# Minibinder design against the RuBisCO chaperone RbcX

The binder covers a mostly helical surface of RbcX, running from a hydrophobic patch near the N-terminus, past a pair of tyrosines, to a nearby loop. It is an 83-residue minibinder with two helices. All structures and binding changes here are computed predictions, not measurements.

Target sequence: MEFKKVAKETAITLQSYLTYQAVRLISQQLSETNPGQAIWLGEFSKRHPIQESDLYLEAMMLENKELVLRILTVRENLAEGVLEFLPEMVLSQIKQSNGNHRRSLLERLTQVDSSSTDQTEPNPGESDTSEDSE

Starting binder: DEEEDEEEEEAEALIRFLIRILRRLLRVIKAEFRRELAARRGGSSSSSSSSSFSRAFLRFALGKVVVLLRALMRRLRRRRRRR

This is the structural model for those sequences.
């Protein structure tokens, strides 16, 4: 079913966006607290495209594990902000249908120890489904 | 298939939820992209590597979001017709 693949790609895209925002925020903080690390992060980001956020973090884990942990923490905090960023009026319409989705999404983003709802799908990557014609 | 009417309703709700998230993300990305272009003209001290990094990612993310939105909208329309 193509919907599960699109839903997974949507989650991956959102995760990549949050990773990008976390790196931006941390770079700004490092510019004030540790300018050498801010410069290193900028140069690292030129060598490893953030568009491939999982590979980006894996490569960084080899050189700076502490910064990876900080990125994960910041992106989780940003995920909470995204949820609050949704218009409150829209929440009243979708809160019923989102009850399960919100719990699953929050458990995954907050790392409460039950992130298994992401389901280990057999098609983990981006498949060839740019346009699905059924 | 016939017994999937309840699952189809839940899938439709999830599709609508994803569309709303992606539409919000699209607006945020577009606004961020415009703000970055305006900041380059403002002449304030903005790190050049940060600007290039942001533009590259925002363009990439915009393309992804548009493709996903089109796929989700297509699925929503097909489900409504196939009923």

Each trial mutates the best design so far and is compared with it. Mutations carry forward only where stated.

Trial 1. E32Q/L68Q/R70L changes binder Glu32, which hydrogen-bonds to target Tyr17, Tyr20 and Gln21 and pairs with Arg24. Binder Leu68 touches target Val6, Glu9 and Thr10, while position 70 makes no lasting contact. Relative to the start, the variant is predicted to bind far worse. Gln32 loses the salt bridge and the Tyr20 bond, and Gln68 trades hydrophobic contact for hydrogen bonds to target Thr13 and the Glu9 backbone. Either change could be responsible.

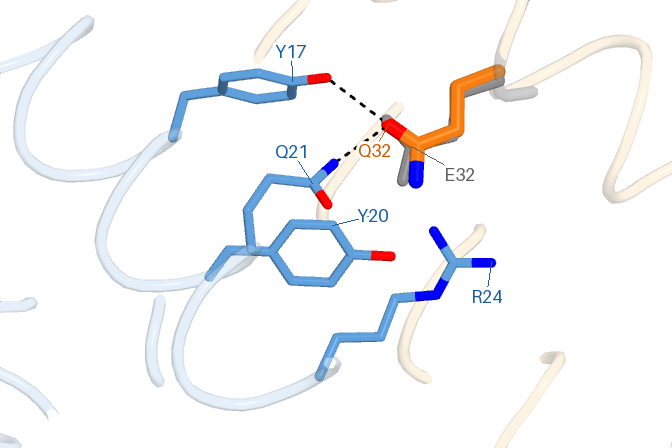
E32Q beside target Tyr17, Tyr20, Gln21 and Arg24, with the old side chain gray, the new one orange and target residues blue. Only one of the repeated predictions is pictured each time, with dashes for its possible hydrogen bonds; the description keeps to bonds found in a majority of the models.

Trial 2. L18I/F57M/F60D replaces binder Leu18, on target Phe3 and Ala7; binder Phe57, among target Ser16, Tyr17, Tyr20, Ile50 and Gln51; and binder Phe60, on target Gln51. The predicted effect is much weaker binding. The binder cannot be placed reliably, perhaps because two neighboring aromatic rings go at once.

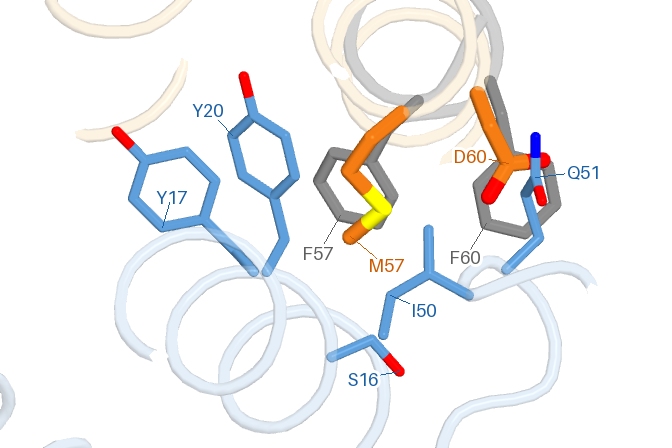
F57M/F60D overlaid on the earlier pose, near target Tyr17, Tyr20 and Gln51.

Trial 3. A11V/L14S/L58T alters binder Ala11 and Leu14, which graze and rest on target Phe3 respectively, and binder Leu58, on target Tyr20. Predicted binding comes out far weaker. Val11 and Ser14 both touch Phe3, but Thr58 hardly reaches Tyr20, and binder Glu32 loses its bond to target Tyr17. Small polar side chains probably cover these rings less well than leucines.

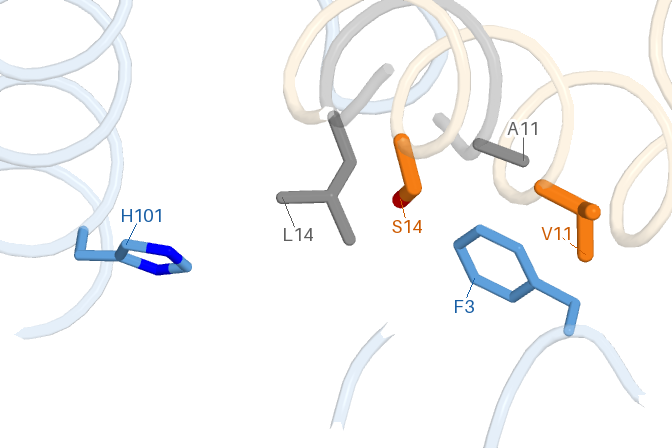
L14S/A11V with target Phe3 and His101.

Trial 4. A56Q/F57Q/F60W changes binder Ala56 and Phe60, both near target Gln51, and binder Phe57, against the target tyrosines. The predicted binding outlook is strongly negative, and no dependable pose emerges. A polar glutamine in Phe57's aromatic surroundings is a plausible cause, though it is not tested alone.

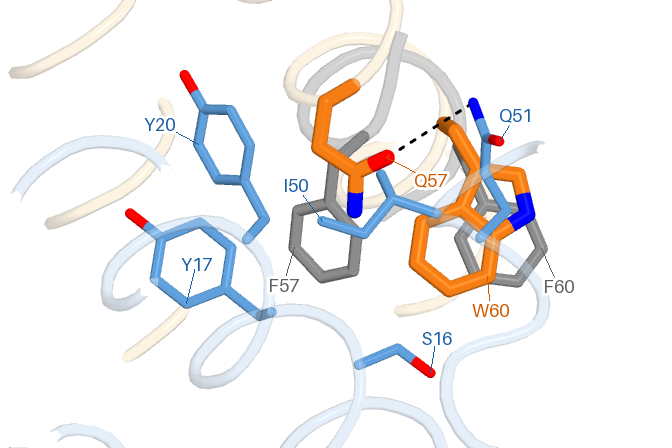
F57Q/F60W with target Ser16, Tyr17, Tyr20, Ile50 and Gln51.

Trial 5. I15L/F53L/L68K mutates binder Ile15, on target Phe3; binder Phe53, on target Tyr20, Val23, Ser45 and Ile50; and binder Leu68, on target Val6, Glu9 and Thr10. The set sharply lowers predicted affinity and leaves the placement uncertain. Lys68 may be the problem, since it brings a charge to a partly hydrophobic patch.

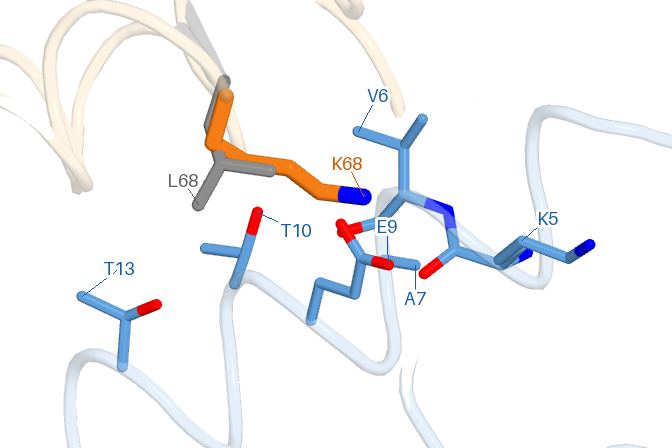
L68K overlaid on the earlier pose, near target Val6, Glu9 and Thr10.

Trial 6. S54R/F57E/L68I replaces binder Ser54, which hydrogen-bonds to target Tyr20, along with binder Phe57 in the tyrosine site and Leu68 by target Thr10. The variant is expected to bind far worse, and its position on the target is unresolved. Burying a glutamate could be costly, as could fitting an arginine into a serine's space.

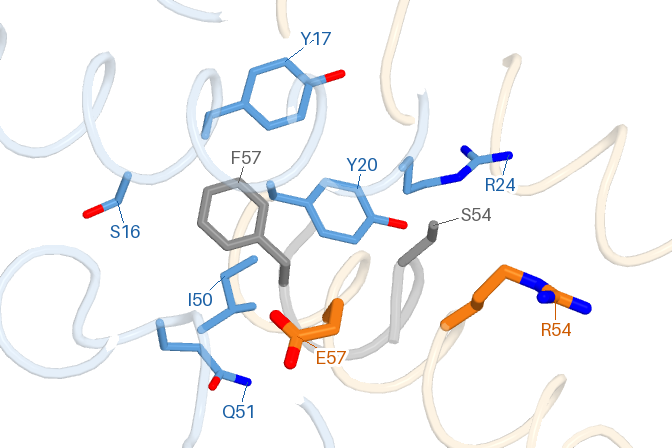
F57E/S54R with target Tyr17, Tyr20, Arg24 and their neighbors.

Trial 7. L18D/E32W/F60N changes binder Leu18, on target Phe3; binder Glu32, in its polar network around target Arg24; and binder Phe60, on target Gln51. The computed effect is much weaker binding, with no trustworthy pose. The chemistry appears mismatched, with an acid facing a hydrophobic patch and a bulky ring replacing a salt bridge.

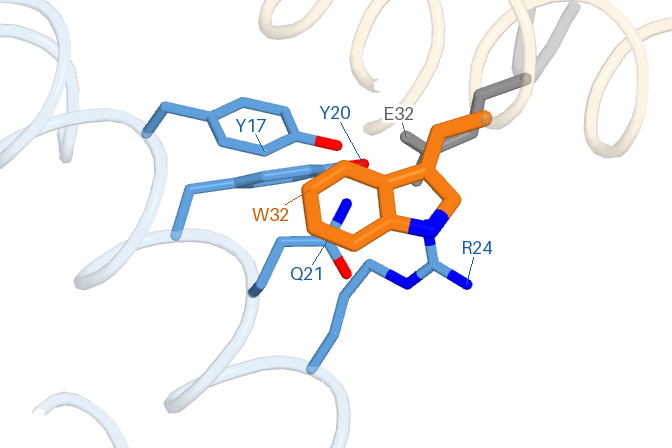
E32W overlaid on the earlier pose, near target Tyr17, Tyr20, Gln21 and Arg24.

Trial 8. I21F/F60W enlarges binder Ile21, which just brushes target Leu14, and binder Phe60, on target Gln51. Predicted binding comes out stronger, and both mutations are kept. Phe21 reaches target Leu14, Phe85, Leu86 and Pro87, while Trp60 spans target Thr13, Ser16 and Gln51. The larger rings probably bury more surface, and F60W is evidently tolerable here, which points to its companions in trial 4.

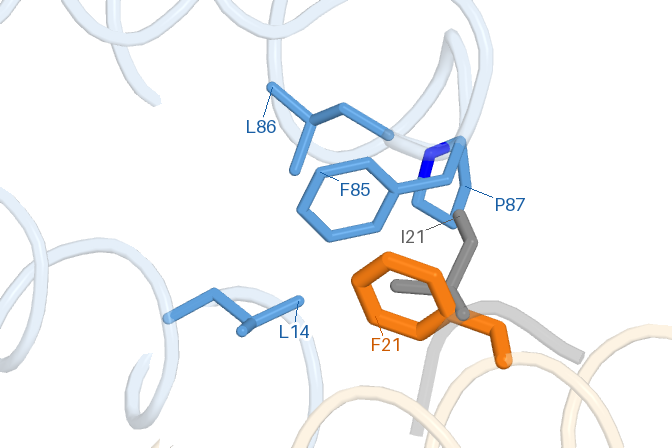
I21F with target Leu14, Phe85, Leu86 and Pro87.

Trial 9. L68F/L72F enlarges binder Leu68, on target Glu9 and Thr10, and binder Leu72, on target Phe3 and Val6. The predicted outlook is strongly negative. Phe68 adds target Val6 and Thr13, and Phe72 keeps the leucine's partners, but binder Phe53 loses target Val23. The local contacts do not explain the drop, though the extra bulk may shift the helix.

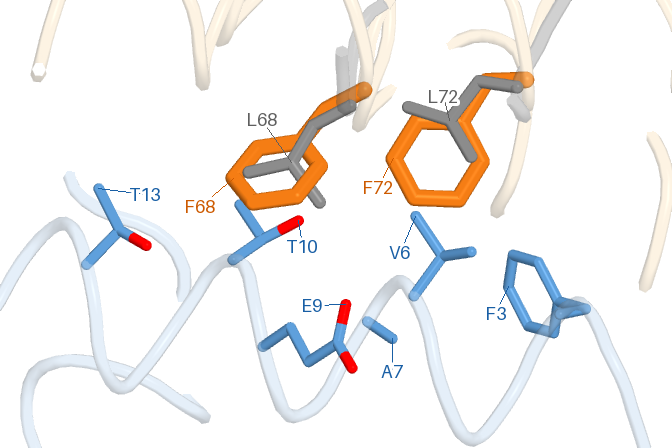
L68F/L72F with target Phe3, Val6, Glu9, Thr10 and Thr13.

Trial 10. I15V/R75K shortens binder Ile15 and Arg75, both against target Phe3. The pair keeps predicted affinity about at baseline. Both new side chains still touch Phe3, presumably because they preserve the chemistry of the old ones.

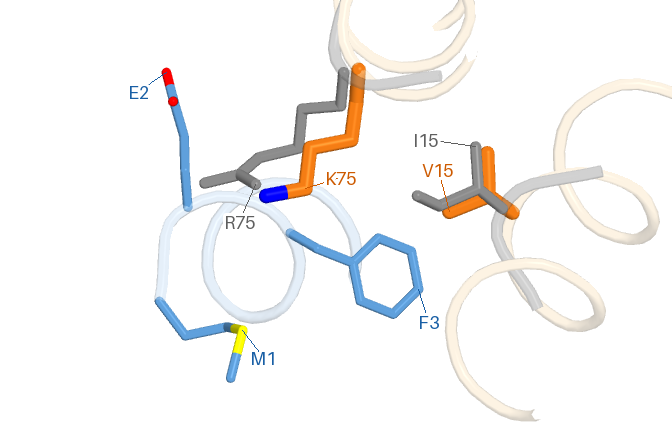
R75K/I15V with target Met1, Glu2 and Phe3.

Trial 11. L18Q/E32F changes binder Leu18, on target Phe3, and binder Glu32, bonded to target Tyr17, Tyr20, Gln21 and Arg24. Relative to the best design so far, the variant is predicted to bind worse. Gln18 still meets Phe3, and Phe32 lies against Tyr20 and Arg24. That contact may not repay the lost hydrogen bonds and salt bridge.

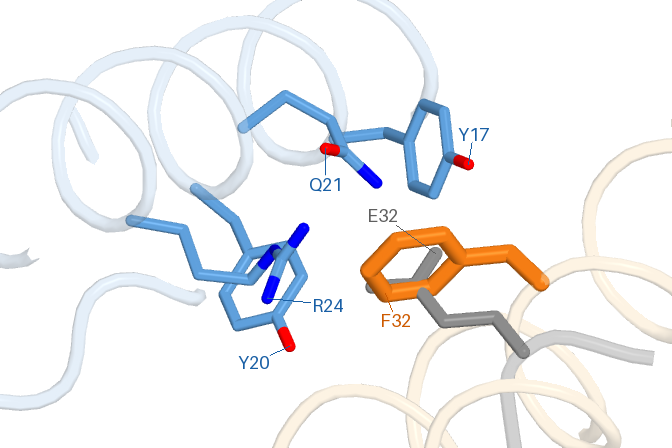
E32F with target Tyr17, Tyr20, Gln21 and Arg24.

Trial 12. S49P/F53L/R75I alters binder loop residue Ser49, which skims target Lys46; binder Phe53, between target Tyr20, Val23, Ser45 and Ile50; and binder Arg75, on target Phe3. The predicted effect is stronger binding, and the set carries forward. Pro49 has no stable partner and Leu53 retains only Ser45, but Ile75 touches target Glu2 and Phe3. Nearby, binder Ala71 meets target Val6 and binder Arg78 forms a salt bridge with Glu2, so a better fit at this end may explain the gain.

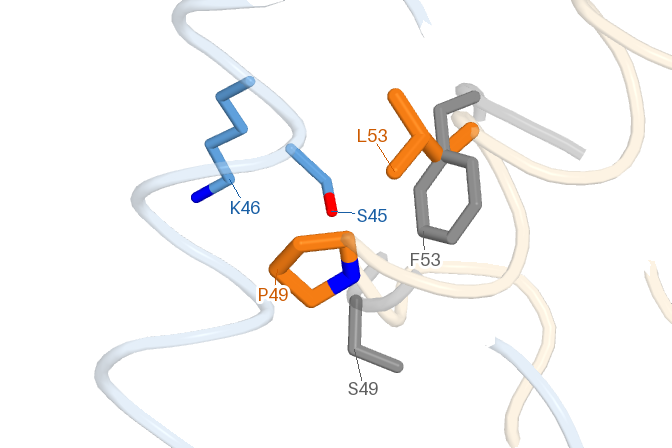
F53L/S49P near target Ser45 and Lys46, with the old binder overlaid on the new pose.

Trial 13. L18I/S50I/L53M changes binder Leu18, on target Phe3 and Ala7; binder Ser50, a loop residue with no fixed partner; and binder Leu53, on target Ser45. Predicted binding comes out stronger, and this becomes the best design so far. Ile18 keeps only Phe3, but binder Ile50 reaches target Arg24 and Ser27, and Met53 adds target Tyr20 and Ile50. Binder Pro49 also settles against target Ala38, suggesting that the loop now contributes useful buried surface.

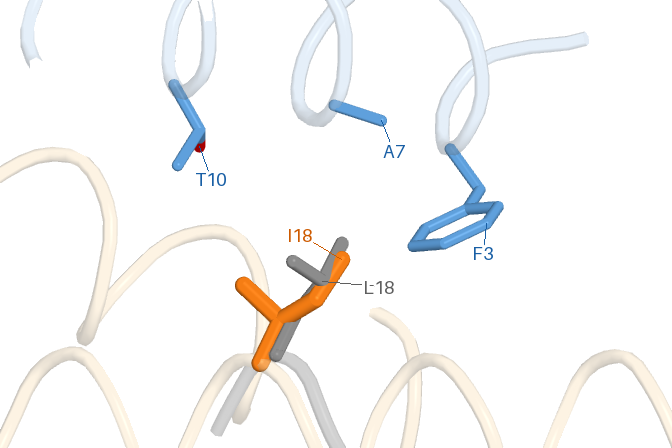
L18I with target Phe3, Ala7 and Thr10.

Trial 14. F17L/I29E/L58F replaces binder Phe17, Ile29 and Leu58, which contact target Leu86, Tyr17 and Tyr20 respectively. The predicted outlook is negative. Leu17 moves to target Leu14, Phe85 and Pro87, while Glu29 and Phe58 make no persistent contact and binder Ile15 and Ile18 leave target Phe3. Losing aliphatic cover on the tyrosines is a possible cause.

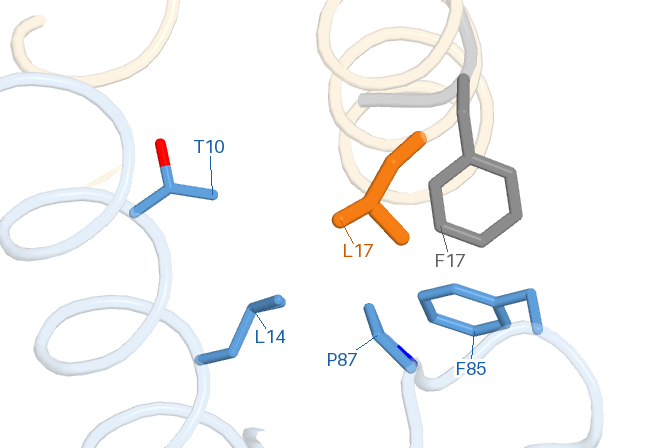
F17L near target Thr10, Leu14, Phe85 and Pro87, with the old binder overlaid on the new pose.

Trial 15. R20K/L58G/I75H mutates binder Arg20, which has no regular partner; binder Leu58, on target Tyr20; and binder Ile75, on target Glu2, Phe3 and Val6. The set greatly lowers predicted affinity. Lys20 and Gly58 make no lasting contact, His75 retains only Phe3, and binder Glu32 loses its bond to Tyr20. Both ends of the interface seem to loosen, and glycine may also destabilize the helix.

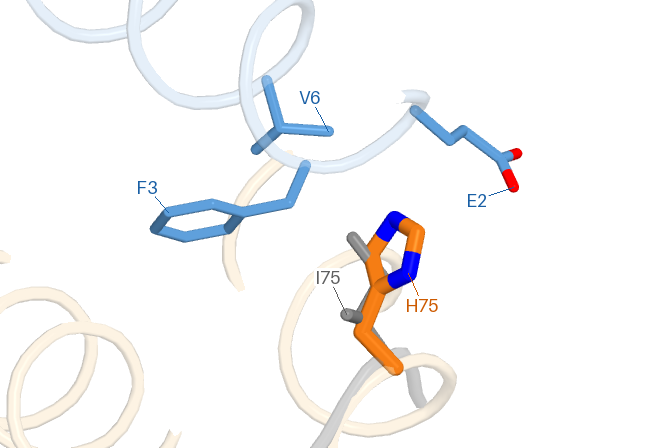
I75H with target Glu2, Phe3 and Val6.

Trial 16. R16K/V65I/R78E changes binder Arg16 and Val65, neither in sustained contact, and binder Arg78, paired with target Glu2. The variant is expected to bind about the same. Lys16 and Ile65 remain uninvolved, while Glu78 puts a like charge beside Glu2. That salt bridge therefore seems to add little, perhaps because it lies at the edge of the interface.

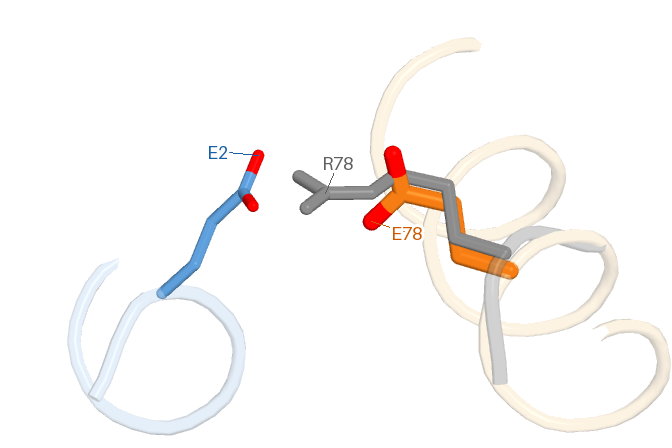
R78E with target Glu2.

Trial 17. R24M/V28E/M53T alters binder Arg24, which has no consistent contact; binder Val28, which grazes target Tyr17; and binder Met53, on target Tyr20, Ser45 and Ile50. The modelled effect is neither stronger nor weaker binding. Met24 and Glu28 remain peripheral, and Thr53 keeps Ser45 and Ile50. Position 53 apparently does not need to reach Tyr20.

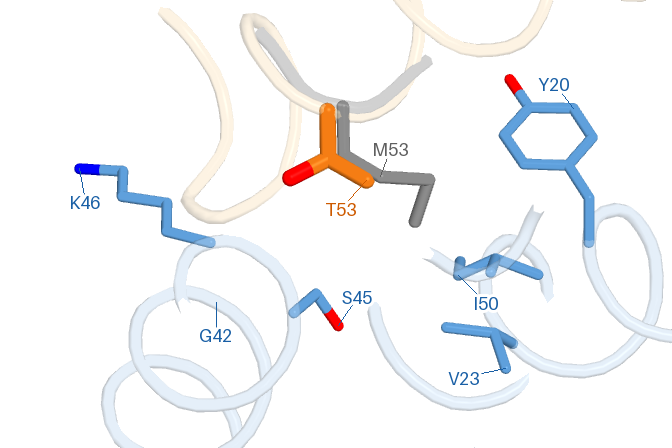
M53T with target Tyr20, Ser45, Ile50 and their neighbors.

Trial 18. S54A/L72K removes the hydroxyl of binder Ser54, bonded to target Tyr20, and replaces binder Leu72, on target Phe3 and Val6. Predicted binding comes out far weaker, and the binder has no reliable placement. Either the lost hydrogen bond or the charge in a hydrophobic patch could account for this.

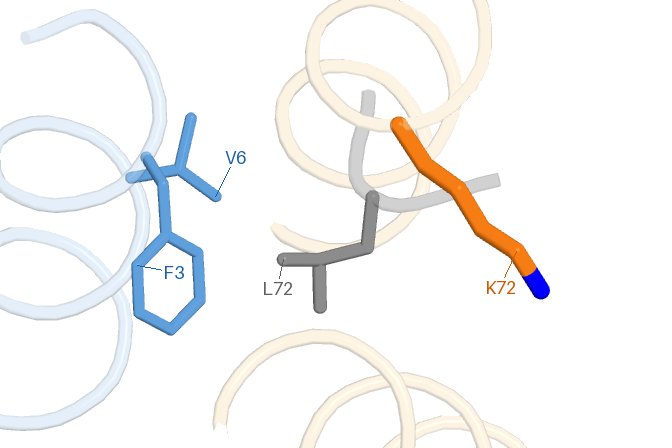
L72K overlaid on the earlier pose, near target Phe3 and Val6.

Trial 19. S54A/V65I again removes binder Ser54's bond to target Tyr20, this time while enlarging the non-contacting binder Val65. The predicted outlook is neutral. Ala54 still rests against Tyr20, Ile65 stays out of contact, and binder Lys64 picks up target Thr13. The hydrogen bond looks dispensable, which implicates L72K in trial 18.

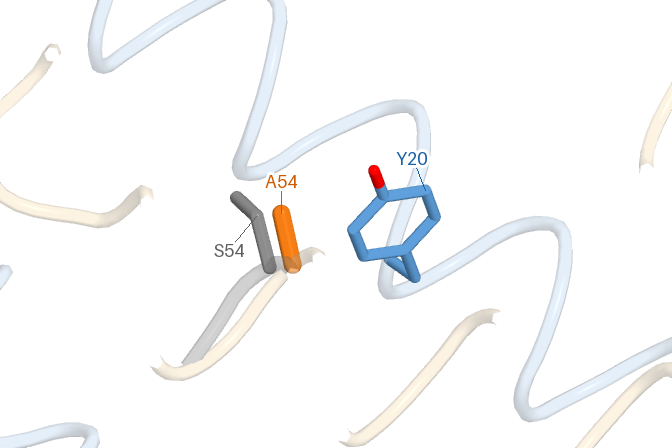
S54A with target Tyr20.

The best design overall comes from trial 13 and carries L18I/I21F/S49P/S50I/F53M/F60W/R75I. Its interface is modelled with confidence, and it is predicted to bind far better than the start.

Final binder: DEEEDEEEEEAEALIRFIIRFLRRLLRVIKAEFRRELAARRGGSSSSSPISSMSRAFLRWALGKVVVLLRALMRILRRRRRRR

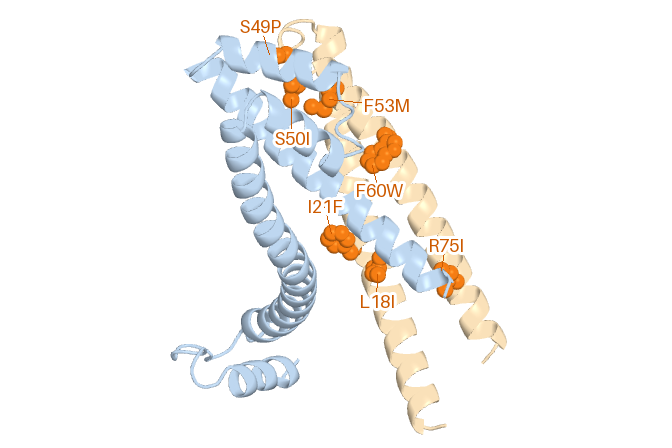
The final complex, with the target pale blue, the binder pale orange and side chains that differ from the start as orange spheres.

On this target, the predictions favor aliphatic side chains at binder positions 14, 15, 18, 68, 72 and 75, covering the stretch around target Phe3, Val6 and Thr10. Around target Tyr17 and Tyr20, they favor keeping binder Phe57, Ile29 and Leu58, with Glu32 supplying hydrogen bonds and a salt bridge to target Arg24. Large rings at binder positions 21 and 60 and a hydrophobic loop at 49 and 50 extend the interface. Binder positions 53 and 78 are more permissive, and 54 accepts serine or alanine.

The predictions disfavor lysine at binder position 72, added rings at 68 and 72 together, and variants that replace Glu32, Phe57, Leu58 or Leu68. Because every trial combines mutations, these preferences for individual positions remain inferences.